User: A leucine flanked by two arginines marks this site on a zinc ribbon domain-containing protein from Streptomycetaceae. An 89-residue minibinder lies against it.

Target: MSAVDAVDAVSVPGAGGAVAALEAPPVPCPLCRVPADPVTLRCPSCREDLSVLFRLRYAGRIDYNRALEALAAGEGPLALGLLHRAVAAEPGLRPARDLLESLGGAGPEGGEPVGREGDTP

Starting binder: NRRRERRRLRRRVIRQLRQILYLLDENGGSLNNIEEAAKILKQMVGTPIGRKYYEKVKKLAEKGEFTEETSEELKRILREFIEKAERLQ

Structure prediction before any mutation:
């Protein structure tokens, strides 16, 4: 959500060039089944604040997009930590796994990596 | 009014925790679900019920792993909190 403003392209060695930010489309309201407002994250029908649902449904994508921003800022260790978090949150998120592998990160297979920077969540 | 604001907070916390339960039931979760639950319950640590359940979720988060067992424990903690919190008027 907060990092949806895309980094159009980030140069990644060995990954075939630039990579793009992932989209996080509005989540459907569990009760009303209509998409949340993309700006407020509220259901337009019942007004329920769906921000918790949004953050958790797209936790991997959010961290992946933050990793792209970190790479653009030259902060390699931060980007690696964010990619490990993204894969831990969404193991099937292929772009995050591919990017992590192209940056020389260990191939995670289910183990949860501990952040190397001692970050607090 | 103070009482009205406390009821609004309680209702909001319950709705937010139900969103976590919805995702846990739908497709499992991760440590992020535990961390988010703790953040939400922290809003109510000024009450005995909020403090009690916040501490339970924090203790679960300290395990540092997310397994089927921790997922089921988180669901139990959140369901119990919601049941008790809804009985408060």
């Amino acid at each position: 959500m907060s990092a949806v403003d895309a980094v159009d392209a980030v140069s990644v060695p060995g990954a075939g060039g630039a990579v793009a930010a992932l989209e996080a489309p509005p989540v459907p309201c569990p009760l009303c089944r209509v998409p949340a407002d993309p700006v407020t994250l509220r259901c337009p029908s019942c007004r329920e604040d769906l921000s918790v649902l949004f953050r958790l449904r797209y936790a991997g994508r959010i961290d992946y997009n933050r990793a792209l921003e970190a790479l653009a800022a030259g902060e390699g260790p931060l980007a690696l930590g964010l990619l490990h978090r993204a894969v831990a949150a969404e193991p099937g998120l292929r772009p995050a796994r591919d990017l992590l592998e192209s940056l020389g990160g260990a191939g995670p297979e289910g183990g949860e990596p501990v952040g190397r920077e001692g970050d607090t969540p | 009014n103070r009482r009205r604001e406390r009821r609004r907070l309680r209702r909001r916390v319950i709705r937010q925790l139900r969103q976590i339960l919805y995702l846990l039931d739908e497709n499992g979760g991760s440590l992020n679900n535990i961390e988010e639950a703790a953040k939400i319950l922290k809003q109510m640590v000024g009450t005995p019920i909020g403090r009690k359940y916040y501490e339970k979720v924090k203790k679960l988060a300290e395990k540092g792993e997310f397994t089927e067992e921790t997922s089921e424990e988180l669901k139990r903690i959140l369901r119990e909190f919601i049941e008790k919190a809804e009985r408060l008027q």

Model: That leucine is the target's Leu56. All structures and binding effects here are inferred by computation, not observed. Each candidate is compared with the template, the best design so far, and substitutions always refer to the binder.

User: Is Leu31→Gln + Glu36→Arg predicted to bind more strongly? In the second helix, Leu31 has no steady contact, while Glu36 pairs with the target's Arg55 and rests on Leu56.

Model: No, it appears to bind far more weakly, with no reliable pose. Arg36 probably repels Arg55, though Gln31 may contribute.

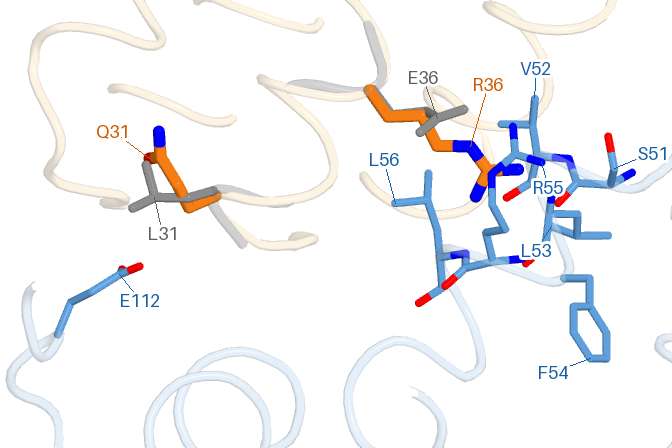
Leu31→Gln + Glu36→Arg near the target's Arg55 and Leu56, with old side chains gray, new ones orange and target residues blue. Throughout, dashed lines are the polar contacts of just the one model drawn; the text goes by what most predictions agree on, which may be fewer bonds.

User: Determine whether binding rises after Tyr22→Met + Glu26→Asp, in the first helix. Tyr22 lies against the target's Pro30 and Leu53, and Glu26 forms a salt bridge with Arg57.

Model: No, predicted binding falls sharply. Met22 reaches only Pro30, and the shorter Asp26 loses the bridge. Either loss could matter.

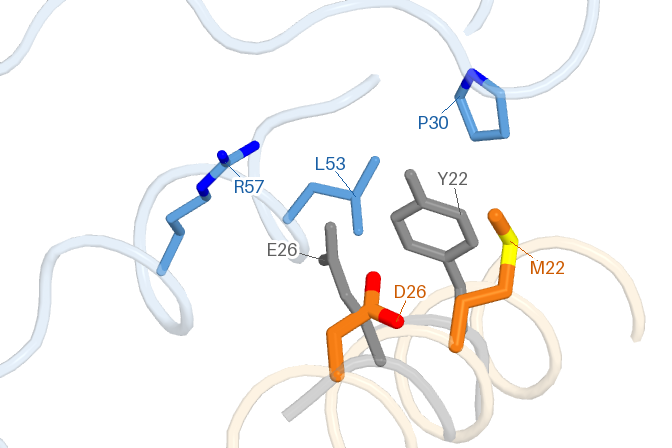
Tyr22→Met + Glu26→Asp beside the target's Pro30, Leu53 and Arg57.

User: How does Arg4→Glu + Asp25→Glu affect recognition? Neither first-helix residue steadily touches the target.

Model: Predicted recognition looks essentially the same. Both glutamates stay off the interface, and a new contact between the binder's Leu23 and the target's Arg57 brings no evident gain.

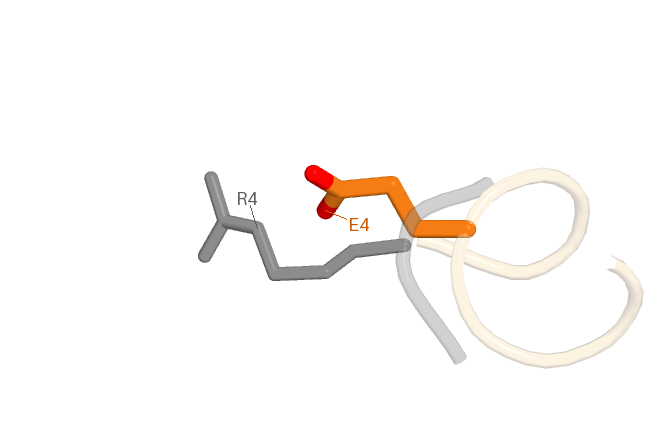
Arg4→Glu, with no target residue close enough to draw.

User: Is binding worse or better with Ile20→Phe + Glu26→Tyr? Ile20, in the first helix, touches the target's Val52 and Leu56, and Glu26 pairs with Arg57.

Model: Far worse in the model, which finds no convincing pose. Phenylalanine may be too bulky at position 20, but Tyr26 could share the blame.

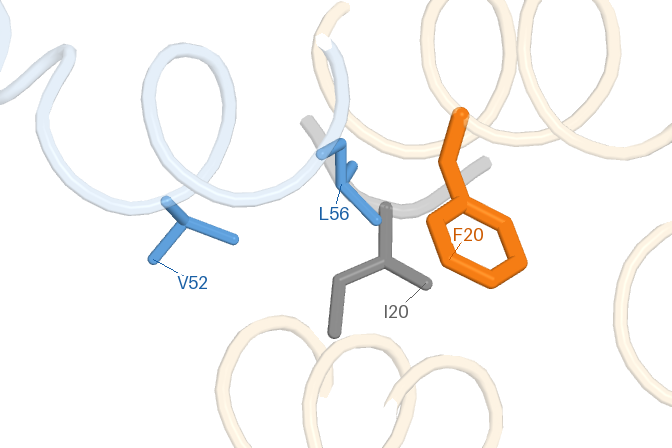
Ile20→Phe beside the target's Val52 and Leu56.

User: Does Leu31→Phe + Asn33→Leu bind more strongly? Leu31 is off the interface, and Asn33 contacts the target's Leu56.

Model: No, it is predicted to bind much more weakly. Leu33 keeps Leu56 and Phe31 reaches Arg57 and Glu90, but the binder shifts. Its Gln19 and Ile20 leave Val52, and Glu36 loses Arg55. The new contacts apparently cost more than they supply.

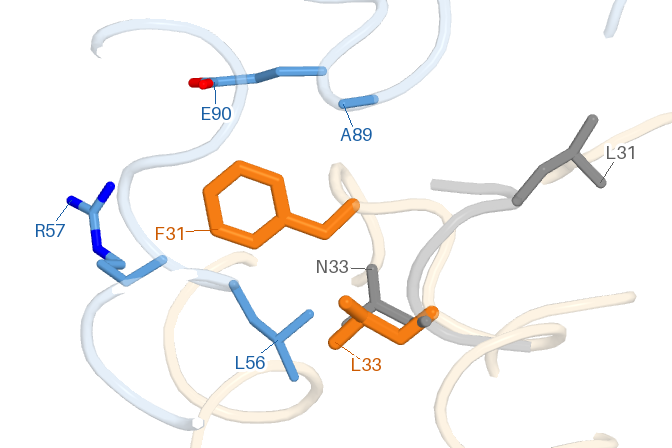
Leu31→Phe + Asn33→Leu with the target's Leu56, Arg57 and Glu90.

User: Does binding rise after Glu26→Ala + Glu36→Gln? These glutamates pair with the target's Arg57 and Arg55, respectively.

Model: No, computed binding falls steeply, and the pose becomes uncertain. Glutamine keeps glutamate's shape without its charge, so lost attraction to the arginines is a plausible cause.

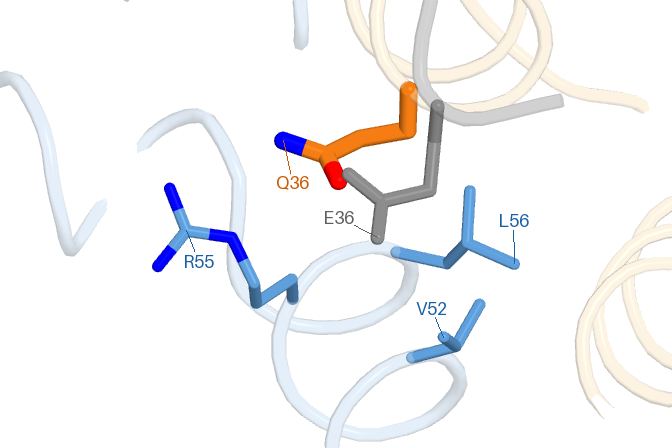
Glu36→Gln near the target's Val52, Arg55 and Leu56.

User: Help me understand Arg15→Lys + Glu26→Pro. In the first helix, Arg15 bridges to the target's Glu48, and Glu26 to Arg57.

Model: Modelled recognition is about the same. Lys15 preserves its salt bridge, while Pro26 makes no steady contact. The Glu26 bridge thus seems dispensable, which points toward the partner substitutions in the earlier candidates that changed it.

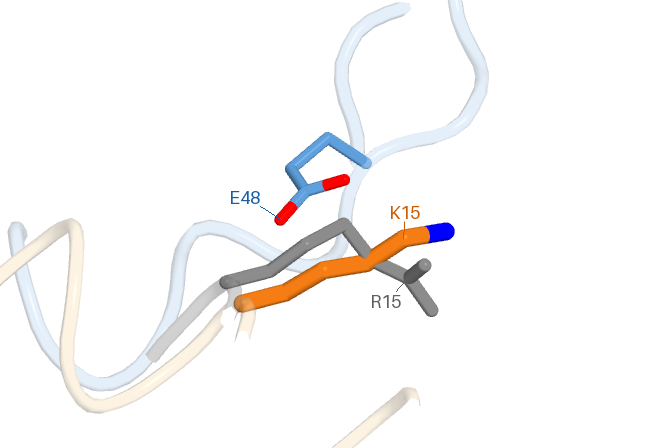
Arg15→Lys beside the target's Glu48.

User: Worse or better with Asn33→Ala + Glu36→Asp? Both residues touch the target's Leu56, and Glu36 also pairs with Arg55.

Model: Neither; predicted binding is about unchanged. Ala33 only grazes Leu56, and Asp36 stays on it but loses the bridge. A negative charge near Arg55 may be enough without direct pairing.

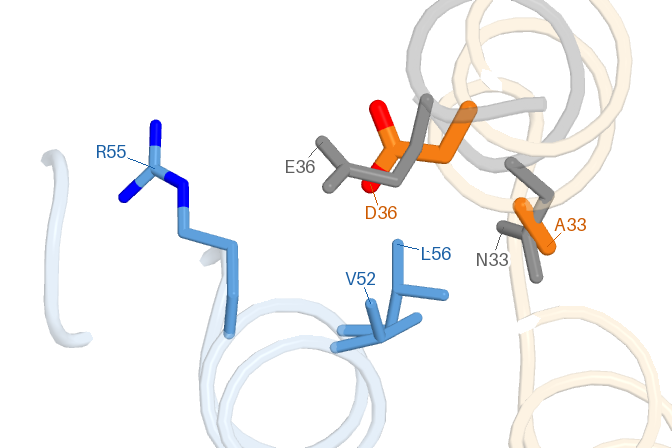
Asn33→Ala + Glu36→Asp near the target's Arg55 and Leu56.

User: Is Arg15→Tyr + Ile20→Phe predicted to bind more strongly? Arg15 pairs with the target's Glu48, and Ile20 meets Val52 and Leu56.

Model: No, it appears far weaker and has no dependable pose. Phe20 again accompanies a large loss, suggesting crowding, although Tyr15 also removes the charge facing Glu48.

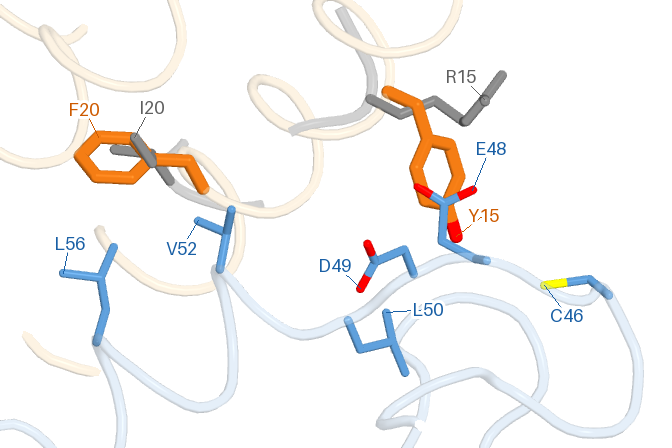
Arg15→Tyr + Ile20→Phe near the target's Glu48, Val52 and Leu56.

User: Determine whether binding rises after Ser30→Asp + Lys39→Gln. Ser30, in a loop, brushes the target's Ala88 and Ala89; Lys39, in the second helix, has no steady contact.

Model: No, it is predicted to fall. Neither new residue holds a contact, and the binder's Asn33 leaves Leu56. These small changes do not clearly explain the drop.

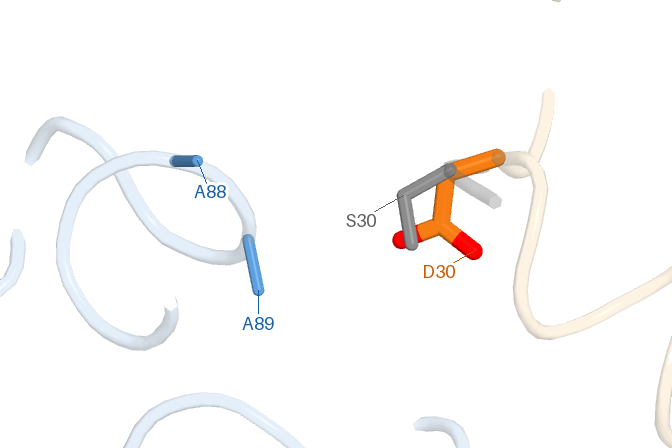
Ser30→Asp near the target's Ala88 and Ala89.

User: I wonder about Gln19→Leu + Asn32→Glu. Gln19, in the first helix, hydrogen-bonds to the target's backbone at Asp49 and Leu53 and touches Leu50, Val52 and Leu53. Asn32, in the second, skims Leu56, Ala59, Arg85 and Ala89.

Model: Predicted recognition suffers. Leu19 touches Pro30 and Leu50, but its side chain cannot hydrogen-bond. Glu32 pairs with Arg85 and touches Ala89, yet sits near the like-charged Asp63. Both the lost bonds and the repulsion may count.

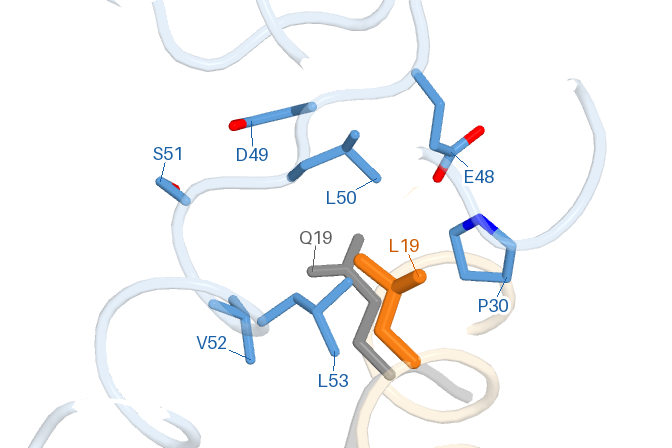
Gln19→Leu near the target's Pro30, Asp49, Leu50 and Leu53.

User: Is binding worse or better with Gln19→Met + Glu35→Val? Gln19 bonds to the target's backbone, while Glu35, in the second helix, has no steady partner.

Model: Far worse by prediction, without a trustworthy pose. Methionine lacks the amide that makes those bonds, and valine may also weaken the helix.

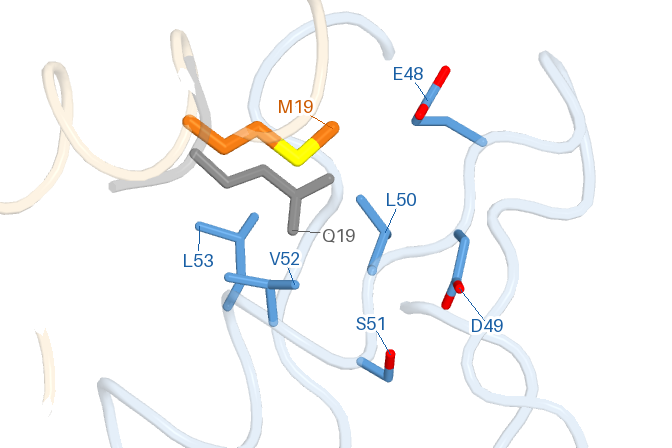
Gln19→Met near the target's Asp49, Val52 and Leu53.

User: Does Gly28→Glu + Asn32→His bind more strongly? Gly28, in the loop, has no steady contact, and Asn32 only skims the target around Ala59 and Arg85.

Model: Yes, it is predicted to, and it becomes the template. Glu28 forms a salt bridge with Arg57, which the binder's Leu23 also touches. His32 lies against Ala59 and Arg85 and hydrogen-bonds to Asp63 and Arg85. Histidine can both donate and accept hydrogen bonds, which probably suits this acid and base pair, though either substitution could drive the gain.

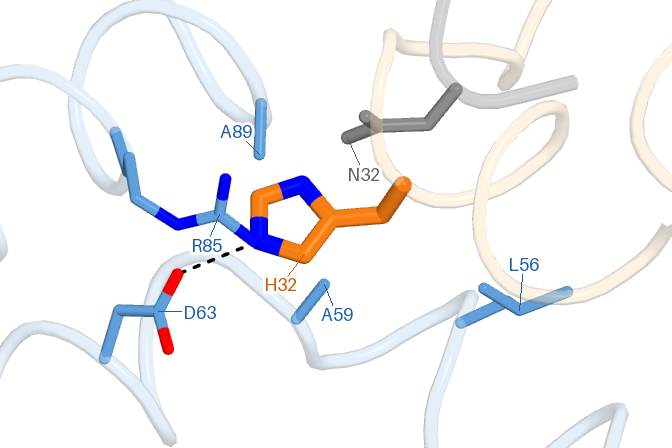
Asn32→His among the target's Ala59, Asp63 and Arg85.

User: Does binding rise after Leu23→Arg + Glu36→Ser? Leu23, in the first helix, rests on the target's Leu53, Leu56 and Arg57, and Glu36 pairs with Arg55.

Model: No, predicted binding drops heavily, with no settled pose. Arg23 would put a positive charge against leucines and an arginine, while Ser36 removes a negative one. Both are plausible causes.

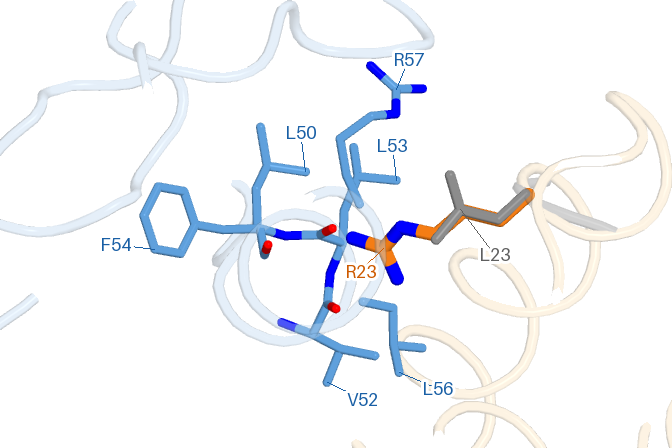
Leu23→Arg near the target's Leu53, Leu56 and Arg57.

User: What does Gln19→His + Tyr22→Asn do to recognition? Gln19 now bonds to the target's backbone at Asp49, Val52 and Leu53, and Tyr22 covers Pro30 and Leu53.

Model: It suffers greatly in the model, and the placement is unreliable. Histidine may not match glutamine's bonding geometry, and asparagine offers little nonpolar surface.

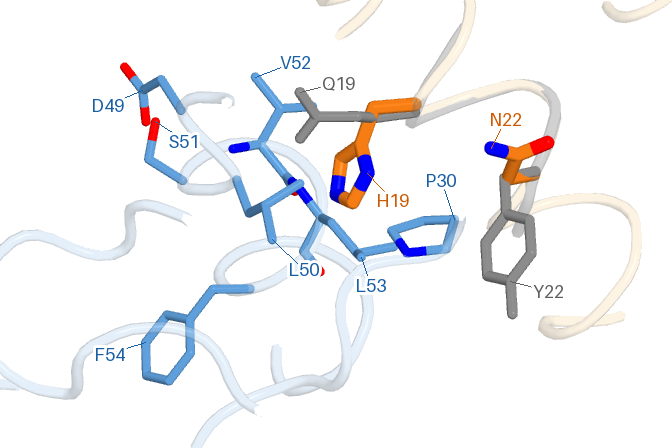
Gln19→His + Tyr22→Asn near the target's Pro30, Asp49, Val52 and Leu53.

User: Worse or better with Glu36→Trp + Thr67→Ile? Glu36 meets the target's Arg55 and Leu56, while Thr67 sits in a loop off the interface.

Model: Worse, as computed. Trp36 spreads over Val52, Arg55 and Leu56, Ile67 stays uninvolved, and the binder's Ile20 loses Val52. Extra surface apparently cannot replace the negative charge.

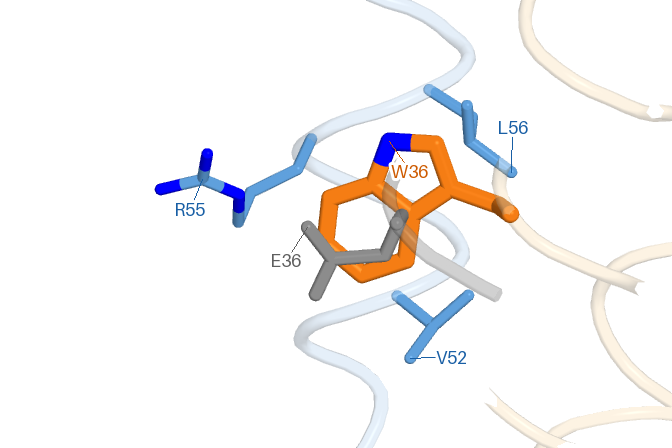
Glu36→Trp beside the target's Val52, Arg55 and Leu56.

User: Is Tyr22→His + Asn33→Asp predicted to bind more strongly? Tyr22 covers the target's Pro30 and Leu53, and Asn33 now just grazes Leu56.

Model: No, it appears much weaker. The new residues keep the same partners, so contacts do not explain it. A more polar ring or a charge beside Leu56 might be responsible.

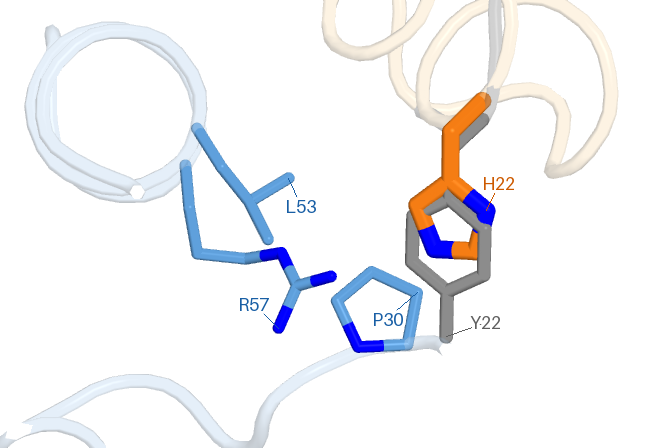
Tyr22→His near the target's Pro30, Leu53 and Arg57.

User: Determine whether binding rises after Ile20→Val + Asn33→Phe. Ile20 touches the target's Val52 and Leu56, and Asn33 grazes Leu56.

Model: Yes, predicted binding rises, making this the template. Val20 keeps only Leu56, and Phe33 now sits firmly against it too. The ring may cover that leucine better, perhaps helped by the smaller valine. Nonpolar character is no guarantee, since Leu33 fared badly alongside Phe31.

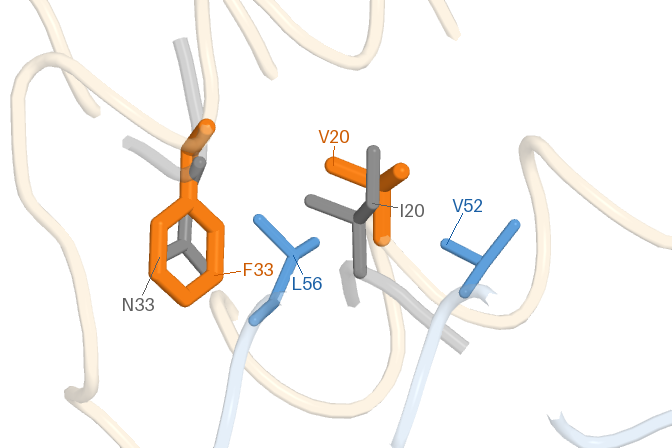
Ile20→Val + Asn33→Phe beside the target's Val52 and Leu56.

User: How is recognition affected by Arg15→Glu + His32→Asn? Arg15 pairs with the target's Glu48, and His32 touches Ala59 and bonds to Asp63 and Arg85.

Model: It is predicted to suffer. Glu15 faces the like-charged Glu48, Asn32 merely brushes Leu56 and Ala59, and the binder's Ser30 loses a contact with Ala89. Repulsion and lost hydrogen bonds probably both contribute.

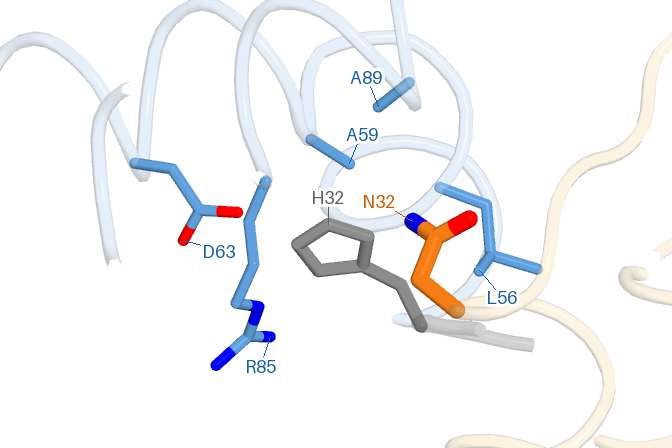
His32→Asn near the target's Ala59, Asp63 and Arg85.

User: Which design comes out best?

Model: The one carrying Ile20→Val + Gly28→Glu + Asn32→His + Asn33→Phe. It is predicted to bind far better than the start, with a confidently modelled interface in which its Glu35 also pairs with the target's Arg85.

Final binder: NRRRERRRLRRRVIRQLRQVLYLLDENEGSLHFIEEAAKILKQMVGTPIGRKYYEKVKKLAEKGEFTEETSEELKRILREFIEKAERLQ

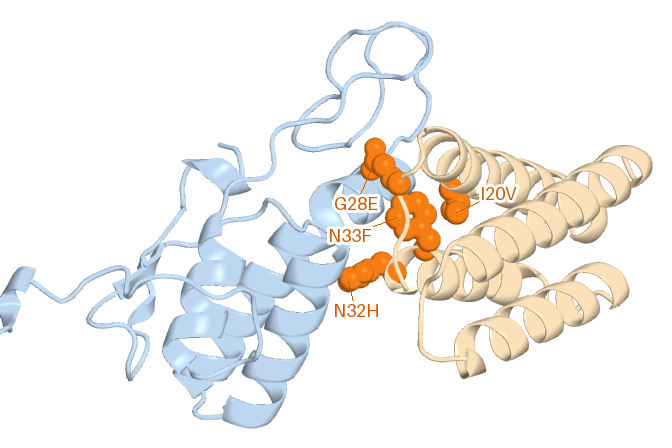
The final complex, with the target pale blue, the binder pale orange and side chains that differ from the start as orange spheres.

User: What does this target want from a binder?

Model: The predictions favor nonpolar cover for the target's Pro30, Val52, Leu53 and Leu56, supplied by the binder's Val20, Tyr22, Leu23, Phe33 and Ile40. They favor Gln19 for bonding to the target's backbone, and His32 between its Asp63 and Arg85. Around these, they favor complementary charges: arginine or lysine at binder position 15 for Glu48, glutamate at 28 for Arg57, and an acid at 36 for Arg55.

They disfavor phenylalanine at binder position 20, replacing Gln19 or Tyr22, removing the acid at 36, and placing like charges together. Because substitutions come in pairs, these preferences are inferences, strongest where several candidates agree.